# An antibody Fv against ribonuclease VapC

The target is VapC, a ribonuclease of bacterial toxin-antitoxin systems.

Target sequence: MILVDTSVWIDHLRIEDRTLAGLLNSGVVICHPFIIGEIALGSLRNRRRVIDALQGLASLPSVDDATVLSFIEQLGLGGRGIGYVDAHLMTAAAKTAGTTIWTRDRRLRNVAHELSLATPDNLLT

Starting Fv: VH: QVQLVQSGAEVKKPGASVKVSCETSGYTFTDHGISWVRQAPGHGLEWMGWILPEFGFANYAQKLQGRVTMTTDTSTSTAYMELRSLRSDDTAVYYCARISVLTRTMDYWGQGTLVTVSS VL: DIQMTQSPSSVSASVGDRVTITCRASQGISNKLAWFQHKPGKAPKLLIYAASSLQSGVPSRFSGSGSGTDFTLTISSLQPEDFATYYCQQYYTERYTFGQGTRLEIK

Co-folded model of the target and the binder:
């Protein structure tokens, strides 16, 4: 399953991303409540419709803050330039076998790559 | 008192698999990662990978990717390392070590497990 | 992966000598460098972490220095029990690497 980060979703909502559309059609995209929250804070033309569509996708469960803080500590993620939402997404992916992260944020992609959590390029044609 | 106790020595044939255990005590097992390190005769230390028991999340040395699996059993506070498709150059002493949360390096080590691969 | 190169490969020294071992990383690793002592038939022992911090229970004759790419382990007055192989290890990335080792022999 591919967890598609907020950065990719925002680009897709502006101009359709053919890769993401293909992945959605193949049923391999998984969402997360915090991604929905981040998108909801953006400037959306059809906010309710977009949120409803995202809530229709399969979703990773939220991981509690104590577990995320433990993940940050055990992997030394402080000072890497990633945000707390990013840490939540990585922790959720790490706890869910077969889940990788697709992002266009360079800092998150670099950390995800180091942890073998980045979606392989051959899946992103 | 932190302690890591490994399973006993093993003799294997090429192509077989080996699974080494590392039973921990004296700390909360899920609070620390477990690293595996080996040393072949006449060679230096080689890092094999680590696992985070809380998350079931592992990272492996590139040269061993596809041949090694690290697992844990939190109910027994035990870590495991399985190496498959054994070759003669896999003959080594295998160590488990606890990763310190504070320093992020290997502070307590098991006694080592000799694995001999011979035809 | 980050390559760690130690120098010298081996050294012979007498009790009481000052011994210096160096370690060079193939890229900057800040202070994320540990030193280990390894004796035949025993598990490796952590001596130094964070380039210069002495691990609890390690004699004060051991010291470490350096940052970035160049690191040094110093034994200020060599003792008979210091006969061992010494390894540097980086933990800057999630894939740890060791130096090739420096064998210390006592004359």
């Amino acid at each position: 399953m591919i967890l598609v980060d907020t950065s990719v979703w925002i680009d897709h909502l502006r101009i359709e991303d053919r890769t993401l559309a293909g992945l959605l059609n193949s049923g391999v995209v998984i969402c997360h409540p915090f991604i929905i929250g981040e998108i909801a804070l953006g400037s959306l033309r059809n906010r309710r419709r977009v949120i409803d569509a995202l809530q229709g996708l399969a979703s990773l469960p939220s991981v509690d803050d104590a577990t995320v803080l433990s993940f940050i500590e055990q992997l030394g993620l402080g000072g890497r330039g990633i945000g707390y939402v990013d840490a939540h997404l990585m922790t959720a992916a790490a706890k869910t076998a077969g889940t990788t992260i697709w992002t266009r944020d360079r800092r998150l992609r670099n950390v995800a790559h180091e942890l073998s959590l980045a979606t392989p390029d051959n899946l992103l044609t | 008192q932190v302690q890591l106790v490994q399973s006993g020595a093993e003799v294997k044939k090429p192509g077989a698999s080996v699974k080494v255990s590392c039973e921990t005590s004296g700390y909360t097992f899920t609070d620390h990662g477990i690293s595996w390190v080996r040393q072949a005769p006449g060679h230096g230390l080689e890092w094999m990978g680590w696992i985070l028991p809380e998350f079931g999340f592992a990272n492996y040395a590139q040269k061993l990717q596809g041949r090694v699996t690290m697992t844990t059993d939190t109910s027994t506070s035990t870590a495991y390392m399985e190496l498959r498709s054994l070759r003669s150059d896999d003959t080594a002493v295998y160590y488990c070590a606890r990763i310190s949360v504070l320093t992020r390096t290997m502070d307590y080590w098991g006694q080592g497990t000799l694995v001999t691969v011979s035809s | 992966d980050i390559q760690m190169t130690q120098s010298p490969s081996s050294v012979s020294a007498s009790v009481g000598d000052r011994v210096t071992i160096t370690c060079r990383a193939s890229q900057g690793i800040s202070n994320k460098l540990a030193w280990f002592q390894h004796k035949p038939g025993k598990a490796p022992k952590l001596l130094i972490y964070a380039a210069s911090s002495l691990q609890s229970g390690v004699p004060s004759r051991f010291s470490g220095s350096g940052s970035g790419t160049d690191f040094t382990l110093t034994i200020s007055s060599l003792q008979p029990e210091d006969f061992a192989t010494y390894y540097c290890q980086q933990y800057y990335t999630e894939r740890y690497t060791f130096g090739q080792g420096t064998r210390l022999e006592i004359k």

The site combines a helical stretch carrying Thr67, Ser70, Phe71, Glu73, Gln74 and Leu75, the loop after it, a helix bearing Thr91, Ala94 and Lys95, and the segment from His113 to Leu117. Binder residues are marked HC (heavy chain) or LC (light chain) and numbered sequentially along each chain; unmarked residues belong to the target.

All structures here are models, and every effect on binding is a prediction drawn from them. Each mutant is built on the template, the best design so far, and compared with it.

## The heavy-chain loops

The first mutant is HC H32P+F55V+R104K. In the starting Fv, HC His32 (CDR-H1) grazes Gln74, HC Phe55 (CDR-H2) packs against Thr67, Ser70, Phe71, Thr91 and Lys95, and HC Arg104 (CDR-H3) rests on Gly76. For the binder carrying these mutations, predicted association is strongly disfavored relative to the template. No reliable pose emerges. Shrinking the aromatic ring to valine may leave its patch uncovered, but the proline or lysine could also be responsible.

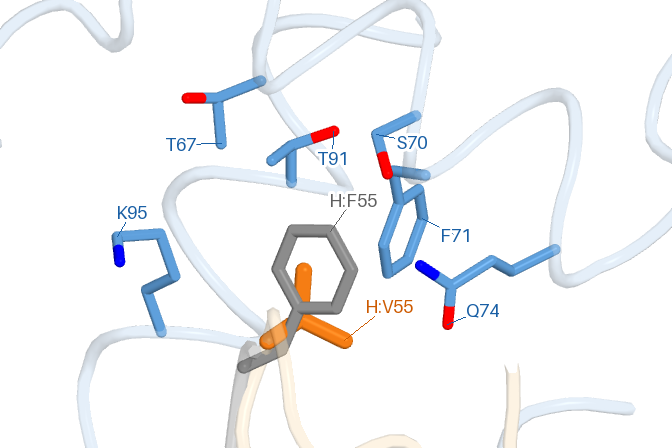
HC F55V overlaid on the template's pose near Thr67, Ser70, Phe71, Thr91 and Lys95, with the old side chain gray, the new one orange and target residues blue. Here and below, any dashes link polar atoms that lie close in one sampled model; the text counts only contacts that most of the models share.

HC E54Y replaces a CDR-H2 glutamate that hydrogen-bonds to Ser70 and Gln74. If it is applied, binding is predicted to drop sharply. The complex cannot be modeled with confidence. A carboxylate can accept hydrogen bonds from both neighbors, an arrangement that a bulky phenol probably cannot reproduce.

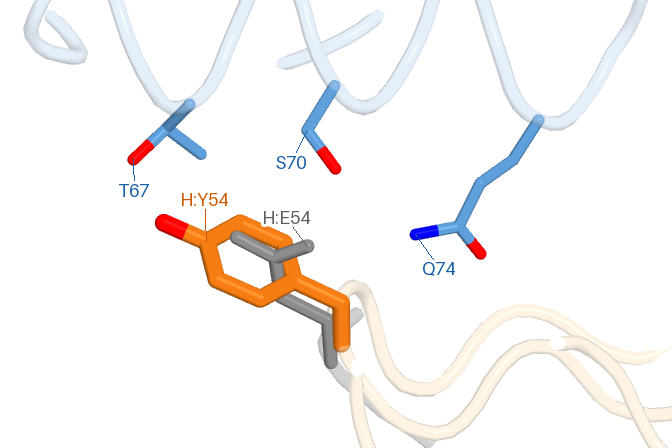
HC E54Y overlaid on the template's pose beside Thr67, Ser70 and Gln74.

HC D31S+H32Q+F57H alters two CDR-H1 residues that only brush Gln74, along with a CDR-H2 phenylalanine lying against Phe71, Ala94, Leu115 and Leu117. If the binder takes on this set, its engagement will likely be enhanced. HC Ser31 makes a backbone hydrogen bond to Gln74, while HC Gln32 stays marginal. HC His57 gives up Phe71, keeps Ala94 and Leu117, and hydrogen-bonds to the Leu115 backbone. Elsewhere, HC Val101 gains packing on Gln74 and LC Thr93 on Glu114. Histidine may suit this spot by combining a flat ring with polar nitrogens, though the credit cannot be divided. This mutant becomes the template.

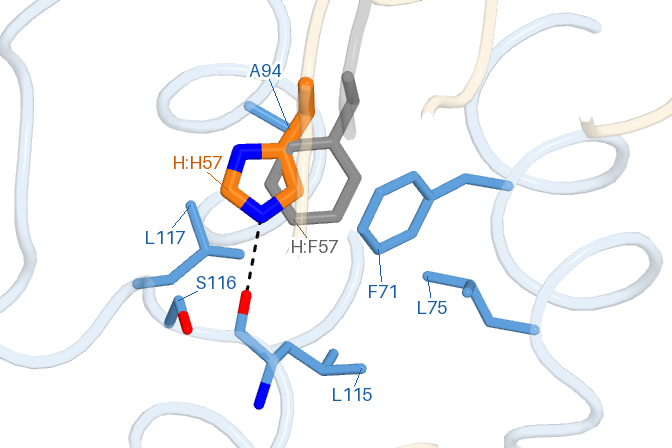
HC F57H with Phe71, Ala94, Leu115 and Leu117.

## CDR-L3 and CDR-H2

LC E94Q changes a CDR-L3 glutamate that forms a salt bridge with Arg80 in the starting Fv, but in the current template packs against Leu75, Glu114 and Leu115. The change is predicted to help binding. LC Gln94 retains that packing, hydrogen-bonds to the Leu75 backbone and bonds through its own backbone to Glu114. The amide can donate a hydrogen bond, and it probably also relieves repulsion near Glu114. The mutation is carried forward.

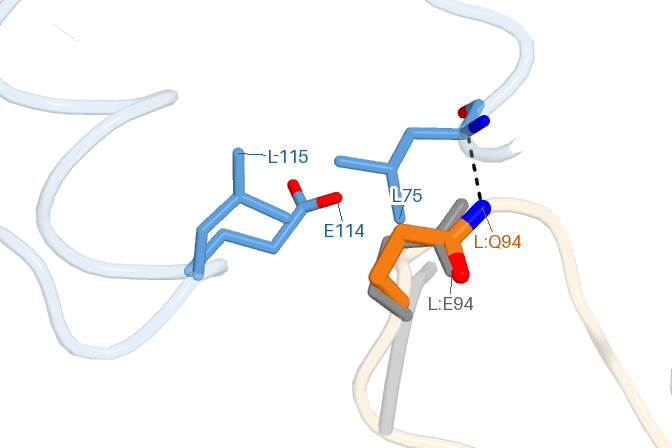
LC E94Q among Leu75, Glu114 and Leu115.

Next is HC E54I + LC T93S, replacing the glutamate bonded to Ser70 and Gln74 and the threonine resting on Glu114. This binder is predicted to bind far more weakly than the template. Both new side chains only skim the target. HC Phe55 also loses Ser70, and HC Arg104 loses a hydrogen bond it makes in the template to the Glu73 backbone. Isoleucine's inability to hydrogen-bond through its side chain is a likely cause, although the serine may contribute.

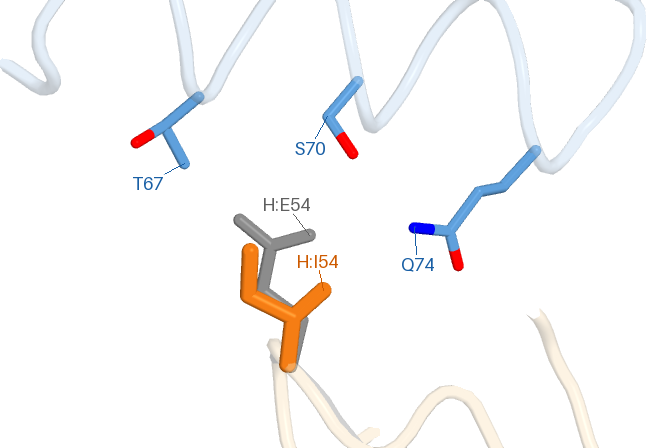
HC E54I beside Thr67, Ser70 and Gln74.

HC W50V + LC T93Y exchanges a CDR-H2 tryptophan lying on Leu75 and Leu115, together with the same threonine at Glu114. For this pair, computed association is disfavored relative to the template. LC Tyr93 still packs on Glu114, but HC Val50 makes no lasting contact. HC His57 gains packing on Leu115, while HC Val101 loses Gln74, and LC Gln94 loses its Leu75 hydrogen bond and Glu114 packing. Valine seems too short to reach the leucines, though its effect is not isolated.

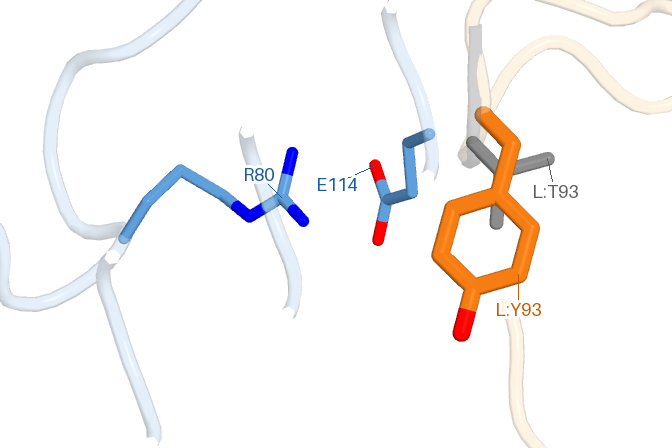
LC T93Y with Arg80 and Glu114.

## Along CDR-H2

HC F55N replaces only the ring that spans Thr67, Ser70, Phe71, Thr91 and Lys95. With this mutation applied, modeled binding falls steeply. No dependable pose is found. A small polar amide is presumably a poor substitute for a broad nonpolar face against Phe71 and the hydrocarbon portions of its neighbors.

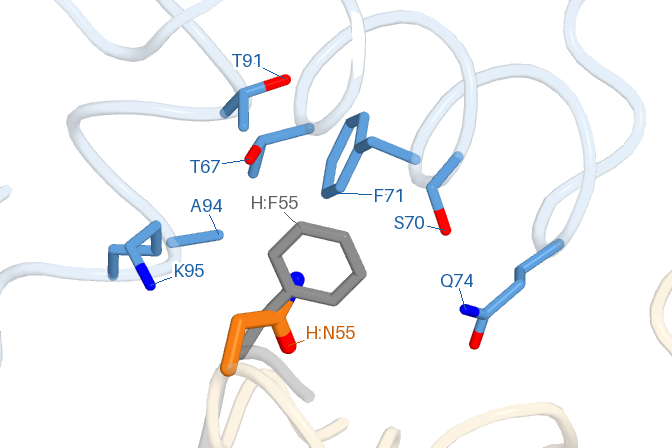
HC F55N overlaid on the template's pose among Thr67, Ser70, Phe71, Thr91 and Lys95.

HC A58Y enlarges an alanine that has only glancing contact with Ser116. If the binder takes it on, engagement will likely be severely impaired. HC Tyr58 finds no steady partner on the target, and HC Arg104 picks up packing on Gly76. These contacts do not explain the loss.

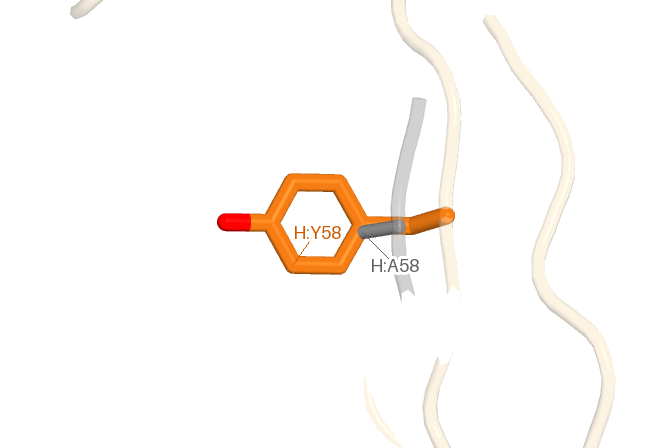
HC A58Y, with no target residue close enough to be drawn.

HC N59R replaces an asparagine that hydrogen-bonds to the Glu114 backbone and to Ser116 while packing on Leu115. The change is predicted to hurt binding badly. The model yields no trustworthy pose. Arginine might look like a good partner for Glu114, but the existing bond is to that residue's backbone, and a much longer side chain probably cannot match the short amide's geometry.

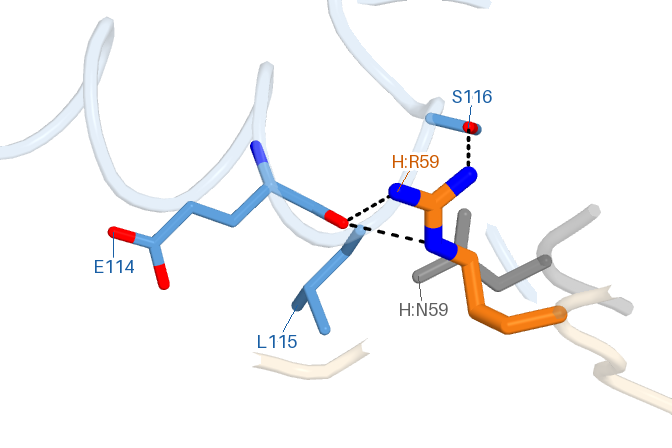
HC N59R overlaid on the template's pose beside Glu114, Leu115 and Ser116.

## LC position 95 and the aromatic contacts

LC R95L is evaluated next, at a CDR-L3 arginine that packs on Glu114 and hydrogen-bonds to Ser116. This binder is expected to bind more weakly than the template. LC Leu95 makes only faint contact with Glu114, and the Ser116 bond is gone. The position appears to need reach and a hydrogen-bond donor, perhaps with a positive charge near the glutamate.

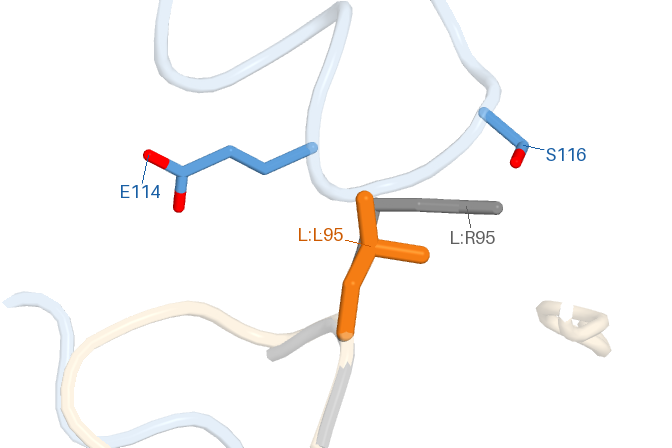
LC R95L beside Glu114 and Ser116.

HC F55L + LC R95H changes both the ring on the Phe71 patch and the arginine at Glu114 and Ser116. For the binder carrying them, predicted association is heavily disfavored. HC Leu55 keeps Phe71, Thr91 and Lys95 but misses Thr67 and Ser70, and LC His95 hardly reaches its partners. HC Leu52 gains packing on Phe71 and Gln74, yet HC Glu54 loses its hydrogen bonds to Ser70 and Gln74. The phenyl ring may help position the neighboring glutamate, though either mutation could drive the decline.

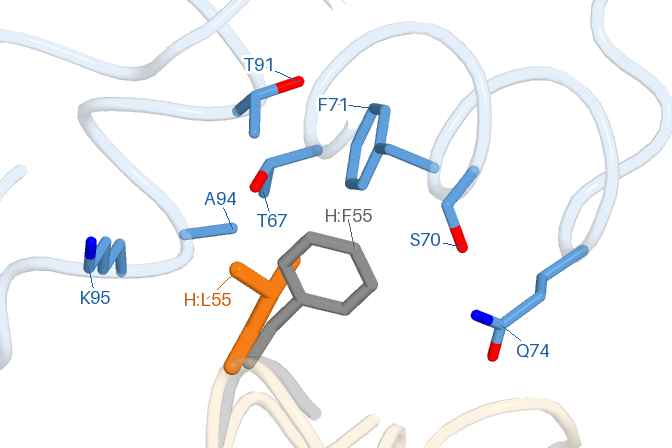
HC F55L among Thr67, Ser70, Phe71, Thr91 and Lys95.

HC W50F + LC R95K replaces the tryptophan on Leu75 and Leu115 and, again, the arginine at Glu114 and Ser116. If both are applied, binding is predicted to go up. HC Phe50 packs on Leu75 alone, and LC Lys95 preserves the Glu114 packing and Ser116 hydrogen bond. Both keep the old residue's character in a slimmer form that may fit more easily, but the contacts do not account for the gain or show which mutation supplies it. The pair joins the template.

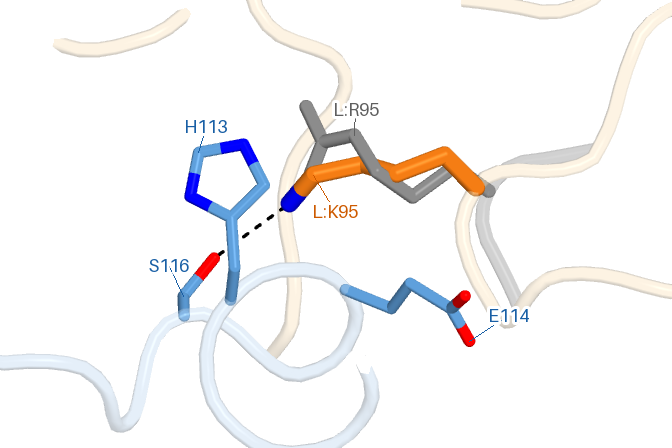
LC R95K with His113, Glu114 and Ser116.

## Around Gln74 and Leu75

HC Q32H restores the original histidine where the glutamine only grazes Gln74. With this reversion, engagement will likely be about preserved. HC His32 is just as peripheral, and HC Ser31 loses its backbone bond to Gln74 without evident cost. This suggests that the earlier triple mutant owes its gain mainly to HC D31S, HC F57H or both. The template keeps HC Gln32.

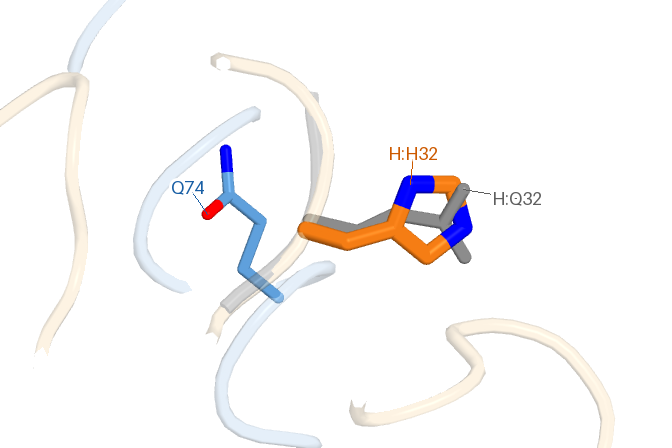
HC Q32H beside Gln74.

HC L52D replaces a CDR-H2 leucine packed against Leu75. The change is predicted to hurt binding greatly. No convincing pose results. Burying a carboxylate against a hydrophobic side chain would plausibly cost both the packing and the charge's hydration.

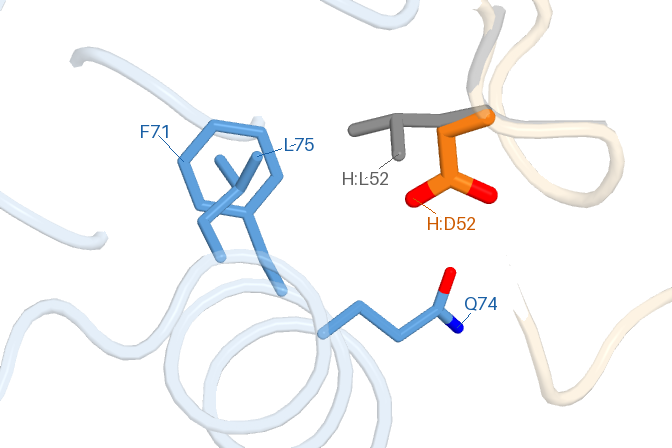
HC L52D overlaid on the template's pose near Phe71, Gln74 and Leu75.

HC E54L+V101G+R104S alters the glutamate bonded to Ser70 and Gln74, the CDR-H3 valine on Glu73 and Gln74, and the arginine bonded to the Glu73 backbone. This binder is computed to bind much more weakly than the template. All three replacements are left with only glancing contacts. New packing of HC Phe50 on Leu115, HC Leu52 on Phe71 and LC Tyr92 on Arg80 does not compensate. Losing several holds on one helix probably explains the result, with no single mutation isolated.

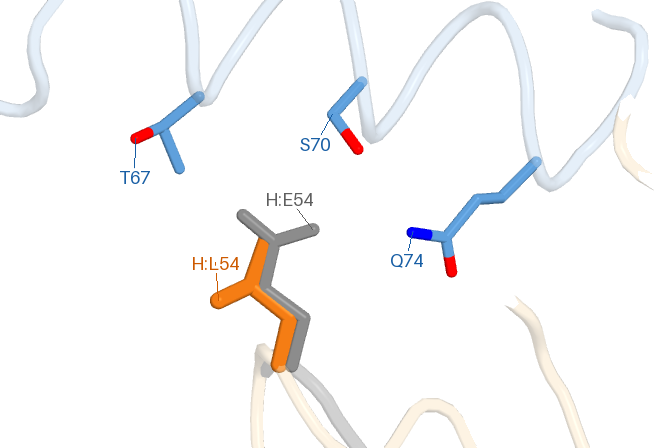
HC E54L beside Thr67, Ser70 and Gln74.

## What VapC wants from a binder

The best design carries HC D31S+H32Q+W50F+F57H and LC E94Q+R95K. Its interface is modeled with confidence, and its predicted binding is far better than that of the starting Fv.

Final Fv: VH: QVQLVQSGAEVKKPGASVKVSCETSGYTFTSQGISWVRQAPGHGLEWMGFILPEFGHANYAQKLQGRVTMTTDTSTSTAYMELRSLRSDDTAVYYCARISVLTRTMDYWGQGTLVTVSS VL: DIQMTQSPSSVSASVGDRVTITCRASQGISNKLAWFQHKPGKAPKLLIYAASSLQSGVPSRFSGSGSGTDFTLTISSLQPEDFATYYCQQYYTQKYTFGQGTRLEIK

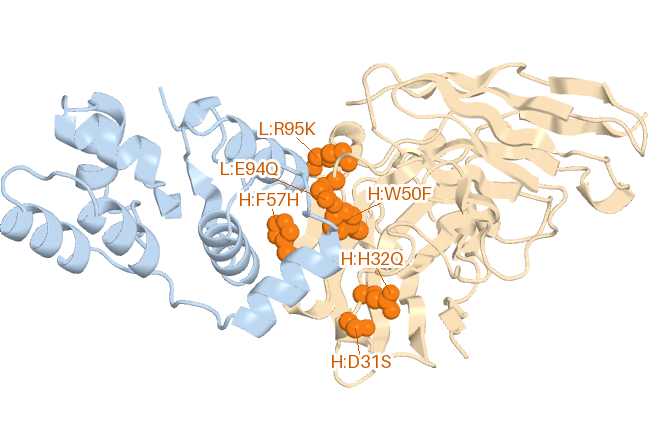
The final complex, with the target pale blue, the binder pale orange and side chains that differ from the start shown as orange spheres.

The predictions favor an interface centered on CDR-H2. HC Phe55 covers the patch around Phe71, HC Glu54 hydrogen-bonds to Ser70 and Gln74, and Leu75 is met by a hydrophobic HC Leu52 and an aromatic ring at HC position 50. The backbones of HC Thr30 and HC Ser31, together with HC Val101 and HC Arg104, add contacts at Glu73 and Gln74.

Along Glu114 to Leu117, the models prefer well-placed polar groups: histidine at HC 57, a short amide at HC 59, neutral glutamine at LC 94 and a long basic side chain at LC 95. HC 32 tolerates either histidine or glutamine.

The predictions argue against losing the ring at HC 55 or the carboxylate at HC 54, and against placing an acid at HC 52, a bulky residue at HC 58, arginine at HC 59 or a short nonpolar side chain at LC 95.